# Nanobody recognition of a bacterial transcriptional regulator

The target is a bacterial transcriptional regulator, possibly a single domain of the full protein. Its binding site spans helices, strands and connecting loops, and is rich in alanine, with larger hydrophobic and polar side chains interspersed.

Target sequence: MELDDLRGHAESAAALLKSLANADRLLLLCQLMAGEKSVSELEALTGVRQPTLSQQLGVLRGEGLVATRRDGKWIYYSIASAEALAMLSALYALYCAPGKDEGGR

Starting nanobody (VHH): DVQLVESGGGLVQPGGSLRLSCAASGRTSNTLYMGWFRQAPGKEREFIGAIIIHYGFLYYALSEKGRFTISRDNSKNTLYLQMNSLRPEDTAVYYCAAHVYSDDGDTETTYWGQGTLVTVSS

Structure prediction before any mutation:
């Protein structure tokens, strides 16, 4: 593997990590791990209120981490990045493992 | 399009085990993840767990207590759900799902199977 290729991979990984380095975006992505959600479902499930909710969803969409599907006047979001999904699953295993804290997290 | 067919449901006694299968066919190359859900009567559909196809990584719902195990047979394009120590509360219709990119690149779509009924009763 040439140095230029390794540098390109490092830049892509760093961009992903920067996208994940926000608590609101992590909460939104965590809800989407279980399948698509509407904007109102995401607000209810995460407590992230407007306008922050729309701003953070816009960031995630612009970075290719989520995609949208229209159903009439409703817009549904879903995870669109296998890399993001893999990182989120690892974070869940490290911070939220069910047997580590019997009272939940 | 992706077609999903679940099988392996049935009646089982409490404490028993069942292995559900989900055979996937069609355009499966664009699949981001495949997973298992269930829906008990009168309840909302509940996520169980999924496999990220490209990496083979598994993840489960936070409520999952380790009685259920997901695996995949790449050669048969089949996803499995091994259910152990079954309880009456596990009675539900179990669904397989595949989340895929459309070939047109317009949207991502989730495909669902028709479901397989699991009844846990004495």

All structures and binding effects here are computed, not measured, and may be mistaken. Residues are numbered sequentially along each chain, not by an antibody convention.

In the starting model, the nanobody's CDR1 and CDR2 loops cover the target between Ala80 and Ser89, CDR3 reaches the strand residues Ala67 and Ser78, and the framework meets Ala34 and Tyr92. Each candidate is made from, and compared with, the best design so far, called the reference.

## Y55F and E108V

Together, Y55F in CDR2 and E108V in CDR3 are predicted to weaken binding. In the reference, binder Tyr55 hydrogen-bonds to target Glu83, and binder Glu108 to target Ser78. Neither new side chain can form such a bond. That may account for the loss, but the candidate cannot be placed reliably on the target, and the two effects cannot be separated.

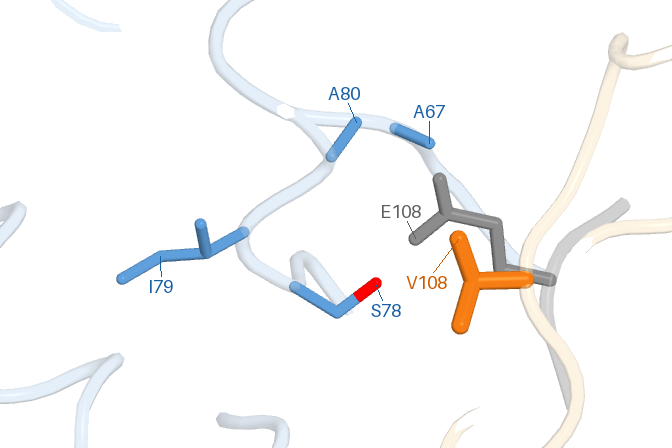
E108V overlaid on the reference pose near target Ala67, Ser78 and Ala80, with the old side chain gray, the new one orange and target residues blue. Here and below, any dashes link polar atoms that lie close in one sampled model; only those that persist from model to model count as bonds in the text.

## L32F

The CDR1 mutation L32F scores below the reference. Binder Leu32 rests against target Ala80 and Ala82, where a loop enters a helix. The candidate's binding geometry is uncertain, but a rigid aromatic ring may be too bulky to lie so close to the target backbone.

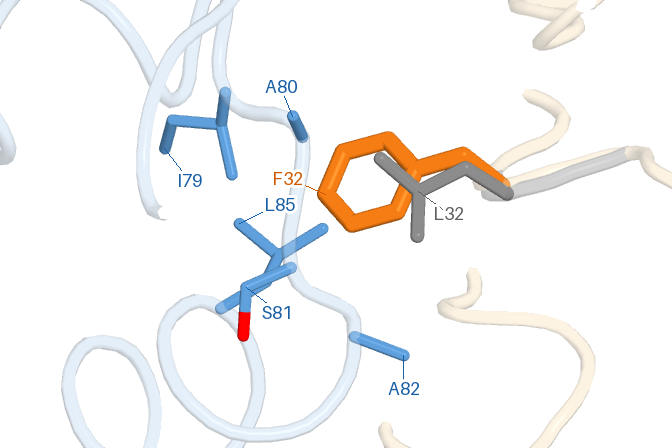
L32F overlaid on the reference pose beside target Ala80, Ser81 and Ala82.

## L32I

With L32I, the nanobody is predicted to bind more weakly. Isoleucine matches leucine in size and hydrophobicity but branches nearer the backbone. No dependable complex emerges, so it is only an inference that the contact with target Ala80 and Ala82 relies on leucine's shape.

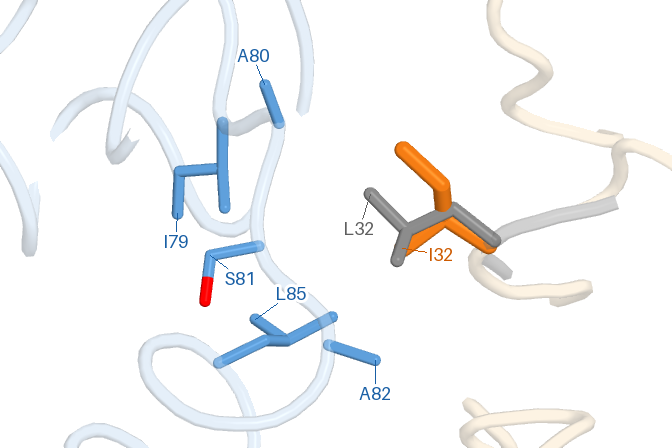
L32I beside target Ile79, Ala80 and Ala82.

## Y59L

Y59L in CDR2 is predicted to weaken binding. Binder Tyr59 lies against target Met33, Leu85 and Ser89 and hydrogen-bonds to the backbone of Met33. Leucine, whose placement is unresolved, remains hydrophobic but offers neither the ring nor the hydroxyl.

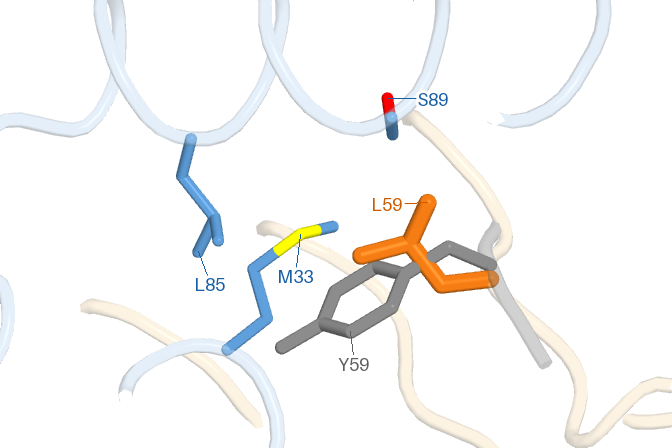
Y59L superimposed on the reference pose among target Met33, Leu85 and Ser89.

## Y33N and Y55V

The candidate carrying Y33N and Y55V scores below the reference. Binder Tyr33 ordinarily contacts target Leu85, while binder Tyr55 covers target Ala82, Glu83 and Ala86. Both replacements are shorter and could leave this helix less well covered, although the model settles on no clear arrangement and neither mutation can be singled out.

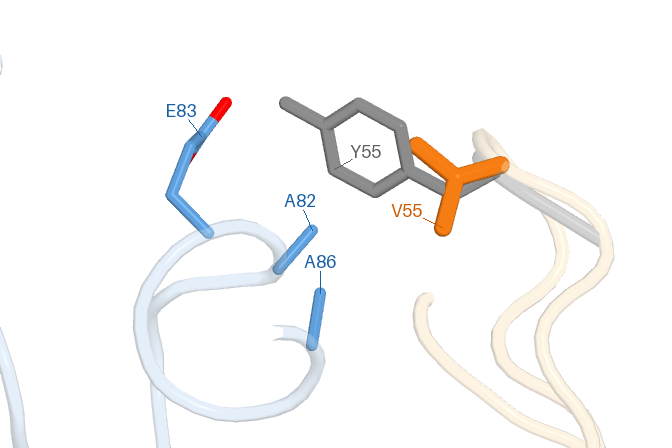
Y55V overlaid on the reference pose near target Ala82, Glu83 and Ala86.

## Y59F

The Y59F candidate is predicted to bind more weakly. It keeps the ring that meets target Met33, Leu85 and Ser89 in the reference and lacks only the hydroxyl. Its own contacts are uncertain, but so small a change suggests that the hydrogen bond to the Met33 backbone matters. Covering a backbone polar group without giving it a partner is generally costly.

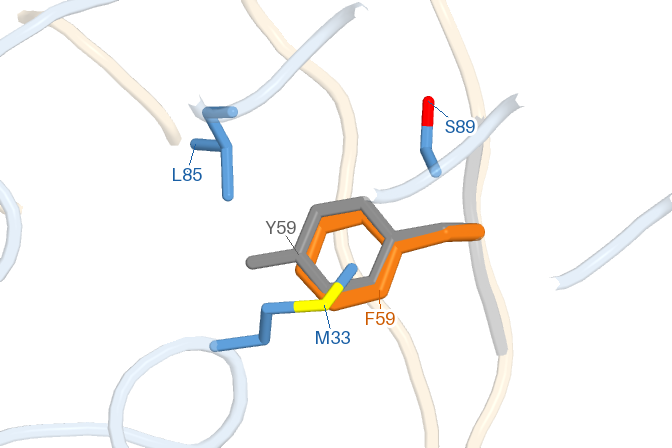
Y59F superimposed on the reference pose with target Met33, Leu85 and Ser89.

## Y59I and Y101M

Combining Y59I with Y101M in CDR3 is predicted to weaken binding. Isoleucine cannot reproduce the tyrosine's hydrogen bond to target Met33, whereas binder Tyr101 has no persistent target contact to lose. The result agrees with the other mutations at position 59, but it yields no trustworthy structure and does not isolate the effect of Met101.

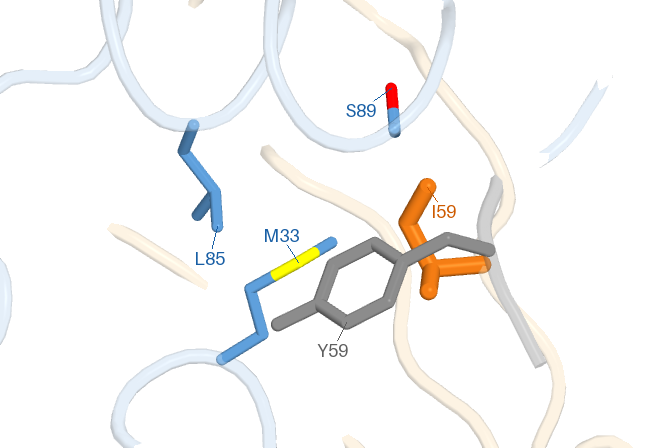
Y59I overlaid on the reference pose beside target Met33, Leu85 and Ser89.

## Y33R and F57I

Y33R paired with F57I scores below the reference. Binder Tyr33 and Phe57 lie against target Leu85 and Ala86, respectively. Arginine would bring a charge toward a nonpolar surface, and isoleucine would offer less area than phenylalanine. With the candidate's orientation undetermined, either could be responsible.

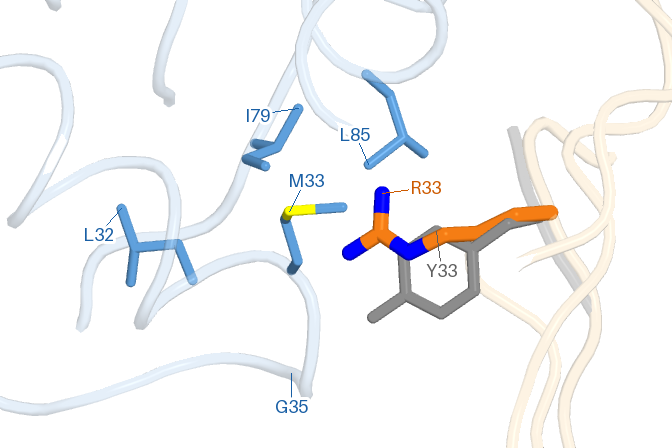
Y33R overlaid on the reference pose near target Met33, Gly35, Ile79 and Leu85.

## Y33L

On its own, Y33L is predicted to weaken binding. Leucine is chemically a reasonable partner for target Leu85, yet no convincing complex results. The reach or flat face of binder Tyr33 may therefore matter beyond simple hydrophobicity.

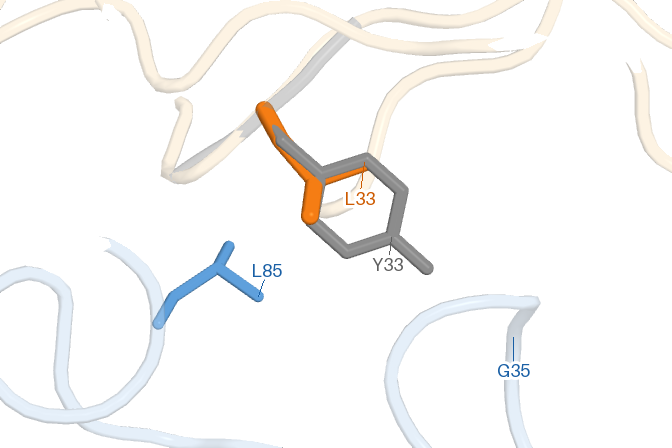
Y33L superimposed on the reference pose with target Gly35 and Leu85.

## I52E and Y101E

With I52E and Y101E, the nanobody scores below the reference, which is still the starting design. Binder Ile52 sits on a nonpolar patch formed by target Ala82, Leu85 and Ala86, where a carboxylate would shed water with little compensation. This is a plausible cause, but the new contacts are unknown and Glu101 may also contribute.

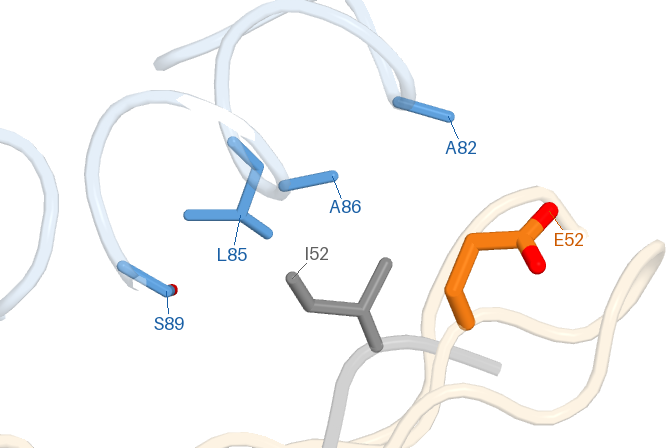
I52E facing target Ala82, Leu85 and Ala86.

## Y101V

The Y101V candidate is predicted to bind far more tightly and becomes the reference. Where binder Tyr101 has no lasting contact, Val101 fits against target Ala80. Further along CDR3, binder Asp106 and Glu108 gain backbone-to-backbone hydrogen bonds with target Thr68. The compact valine may allow the loop to settle along the target strand.

The gain comes despite apparent costs. Binder Glu108 leaves target Ala80 and now lies near the like charge of target Glu36, and binder Tyr55 loses contact with target Ala86.

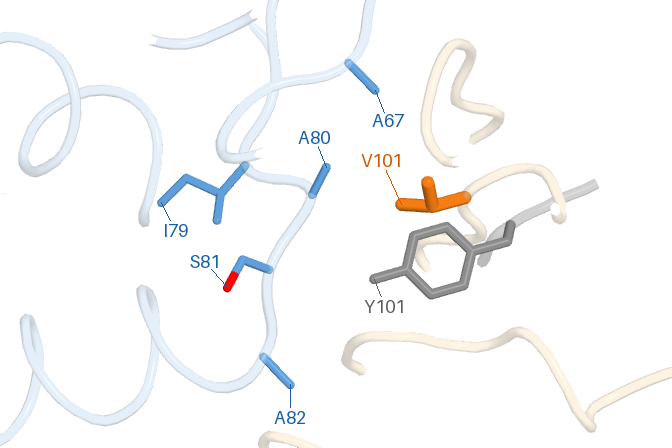
Y101V near target Ala67, Ile79 and Ala80.

## V101T

V101T scores below the new reference, so valine stays. Threonine has nearly the same shape, with a hydroxyl replacing a methyl group, but it does not hold the contact with target Ala80. Binder Asp106 also loses its bond to target Thr68, and binder Ile52 its contact with target Ala82. Binding is predicted to suffer even though the costs just described are reversed, which suggests that position 101 needs to be nonpolar as well as compact.

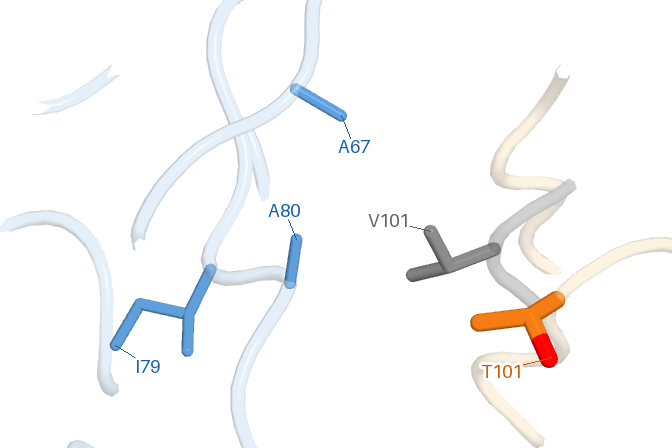
V101T beside target Ala67, Ile79 and Ala80.

## E108V

E108V, this time alone and with Val101 present, scores about level with the reference and is not kept. Binder Glu108 lies along target Ala67, Thr68, Arg69 and Ser78, close to Glu36. Valine removes the like-charge pairing and contacts target Ser78 and Ala80, while binder Tyr33 gains a hydrogen bond to the backbone of target Gly35.

However, binder positions 106 and 108 lose their backbone bonds to target Thr68, and binder His99 loses its bond to target Ser78. The gains and losses appear to cancel.

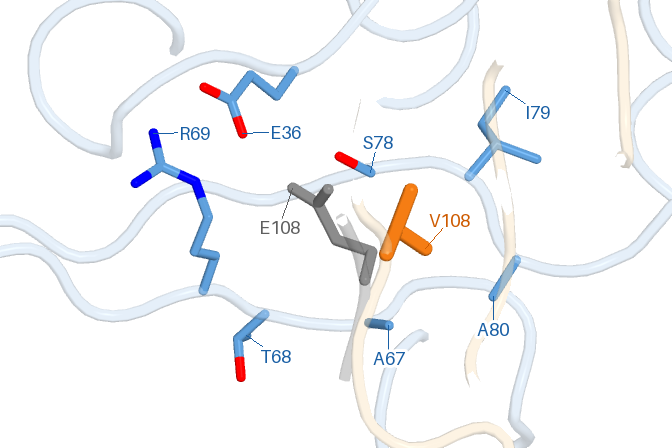
E108V among target Glu36, Thr68, Ser78 and Ala80.

## E108A

E108A is predicted to strengthen binding and is carried forward. Alanine gives up the glutamate's packing against the target strands and, like valine, removes the negative charge near target Glu36. Unlike valine, it preserves the backbone hydrogen bond to target Thr68. The comparison suggests that relieving the repulsion pays off when the backbone pairing survives.

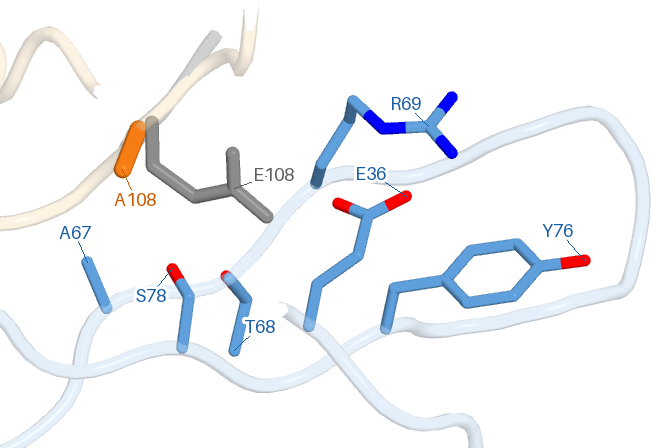
E108A near target Glu36, Ala67, Thr68 and Arg69.

## H54K and F57I

The CDR2 pair H54K and F57I scores above the reference, and both mutations are kept. Binder His54 only grazes target Ala82, whereas Lys54 lies against it and forms a salt bridge with target Glu83. Binder Ile57 merely brushes target Ala86 and Ser89, where Phe57 makes fuller contact with Ala86. The salt bridge is a plausible source of the gain, but neither mutation is tested alone, so the credit belongs to the pair.

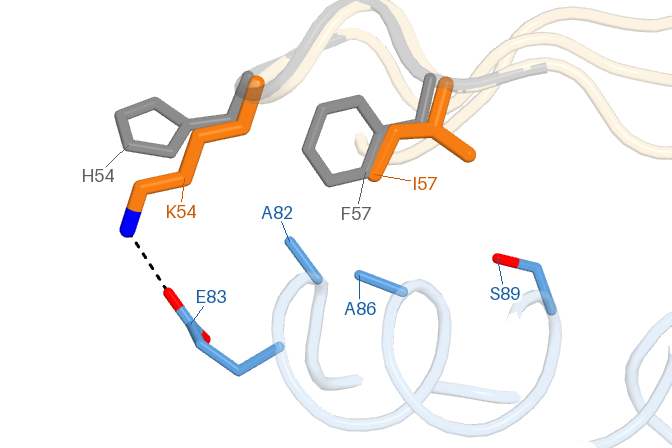
H54K and F57I alongside target Ala82, Glu83, Ala86 and Ser89.

## L58H

L58H leaves predicted binding essentially unchanged and is not adopted. Neither leucine nor histidine at this CDR2 position engages the target consistently, which may explain the tolerance. A contact between binder Leu62 and target Cys96 disappears without evident cost.

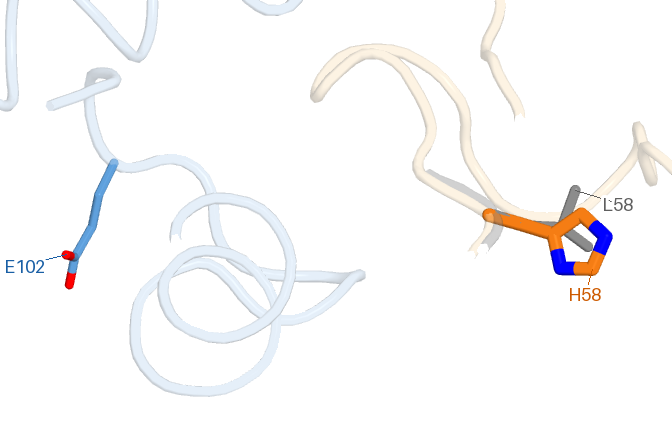
L58H shown with target Glu102.

## The resulting design

The best design overall carries H54K, F57I, Y101V and E108A. It is predicted to bind far more tightly than the starting nanobody, and its interface is modelled with confidence.

Final sequence: DVQLVESGGGLVQPGGSLRLSCAASGRTSNTLYMGWFRQAPGKEREFIGAIIIKYGILYYALSEKGRFTISRDNSKNTLYLQMNSLRPEDTAVYYCAAHVVSDDGDTATTYWGQGTLVTVSS

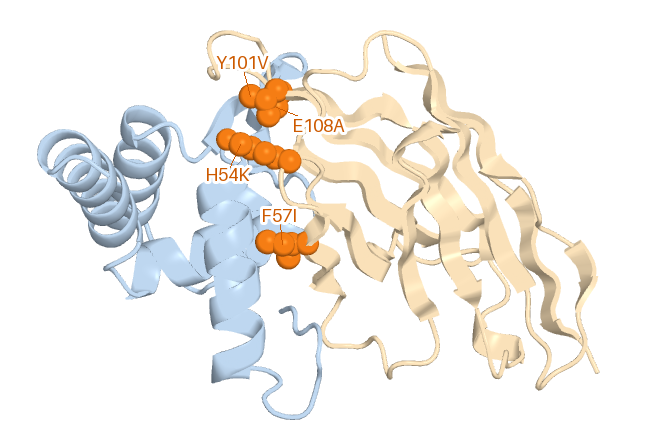
The final complex, with the target pale blue, the binder pale orange and side chains that differ from the start as orange spheres.

## What this target wants from a binder

Over the target's helices, the predictions favor closely fitted hydrophobic side chains with well-placed polar groups. Binder Leu32 suits the stretch from target Ile79 to Ala82, while binder Tyr33 and Ile52 cover target Leu85. Binder Tyr59 supplies both a ring and a hydroxyl for target Met33. Target Glu83 is met by binder Tyr55 and Lys54, the latter favored in combination with Ile57. Framework residues Phe37, Phe47 and Leu62 extend the interface, though none is varied here.

Along the target's strands, the predictions favor a CDR3 that can approach closely. Compact, nonpolar Val101 meets target Ala80, and binder His99 hydrogen-bonds to target Ser78 and Ile79. Small, neutral Ala108 joins binder Asp106 in pairing with the backbone of target Thr68.

The predictions argue against reshaping binder Leu32, replacing the ring of Tyr33, removing the hydroxyl of Tyr59, or placing a bulky or polar residue at position 101. At position 108, both an acid near target Glu36 and a branched residue that loses the backbone pairing fall short of alanine. Charges at binder positions 33 and 52 also look unfavorable, although that evidence comes only from paired mutations.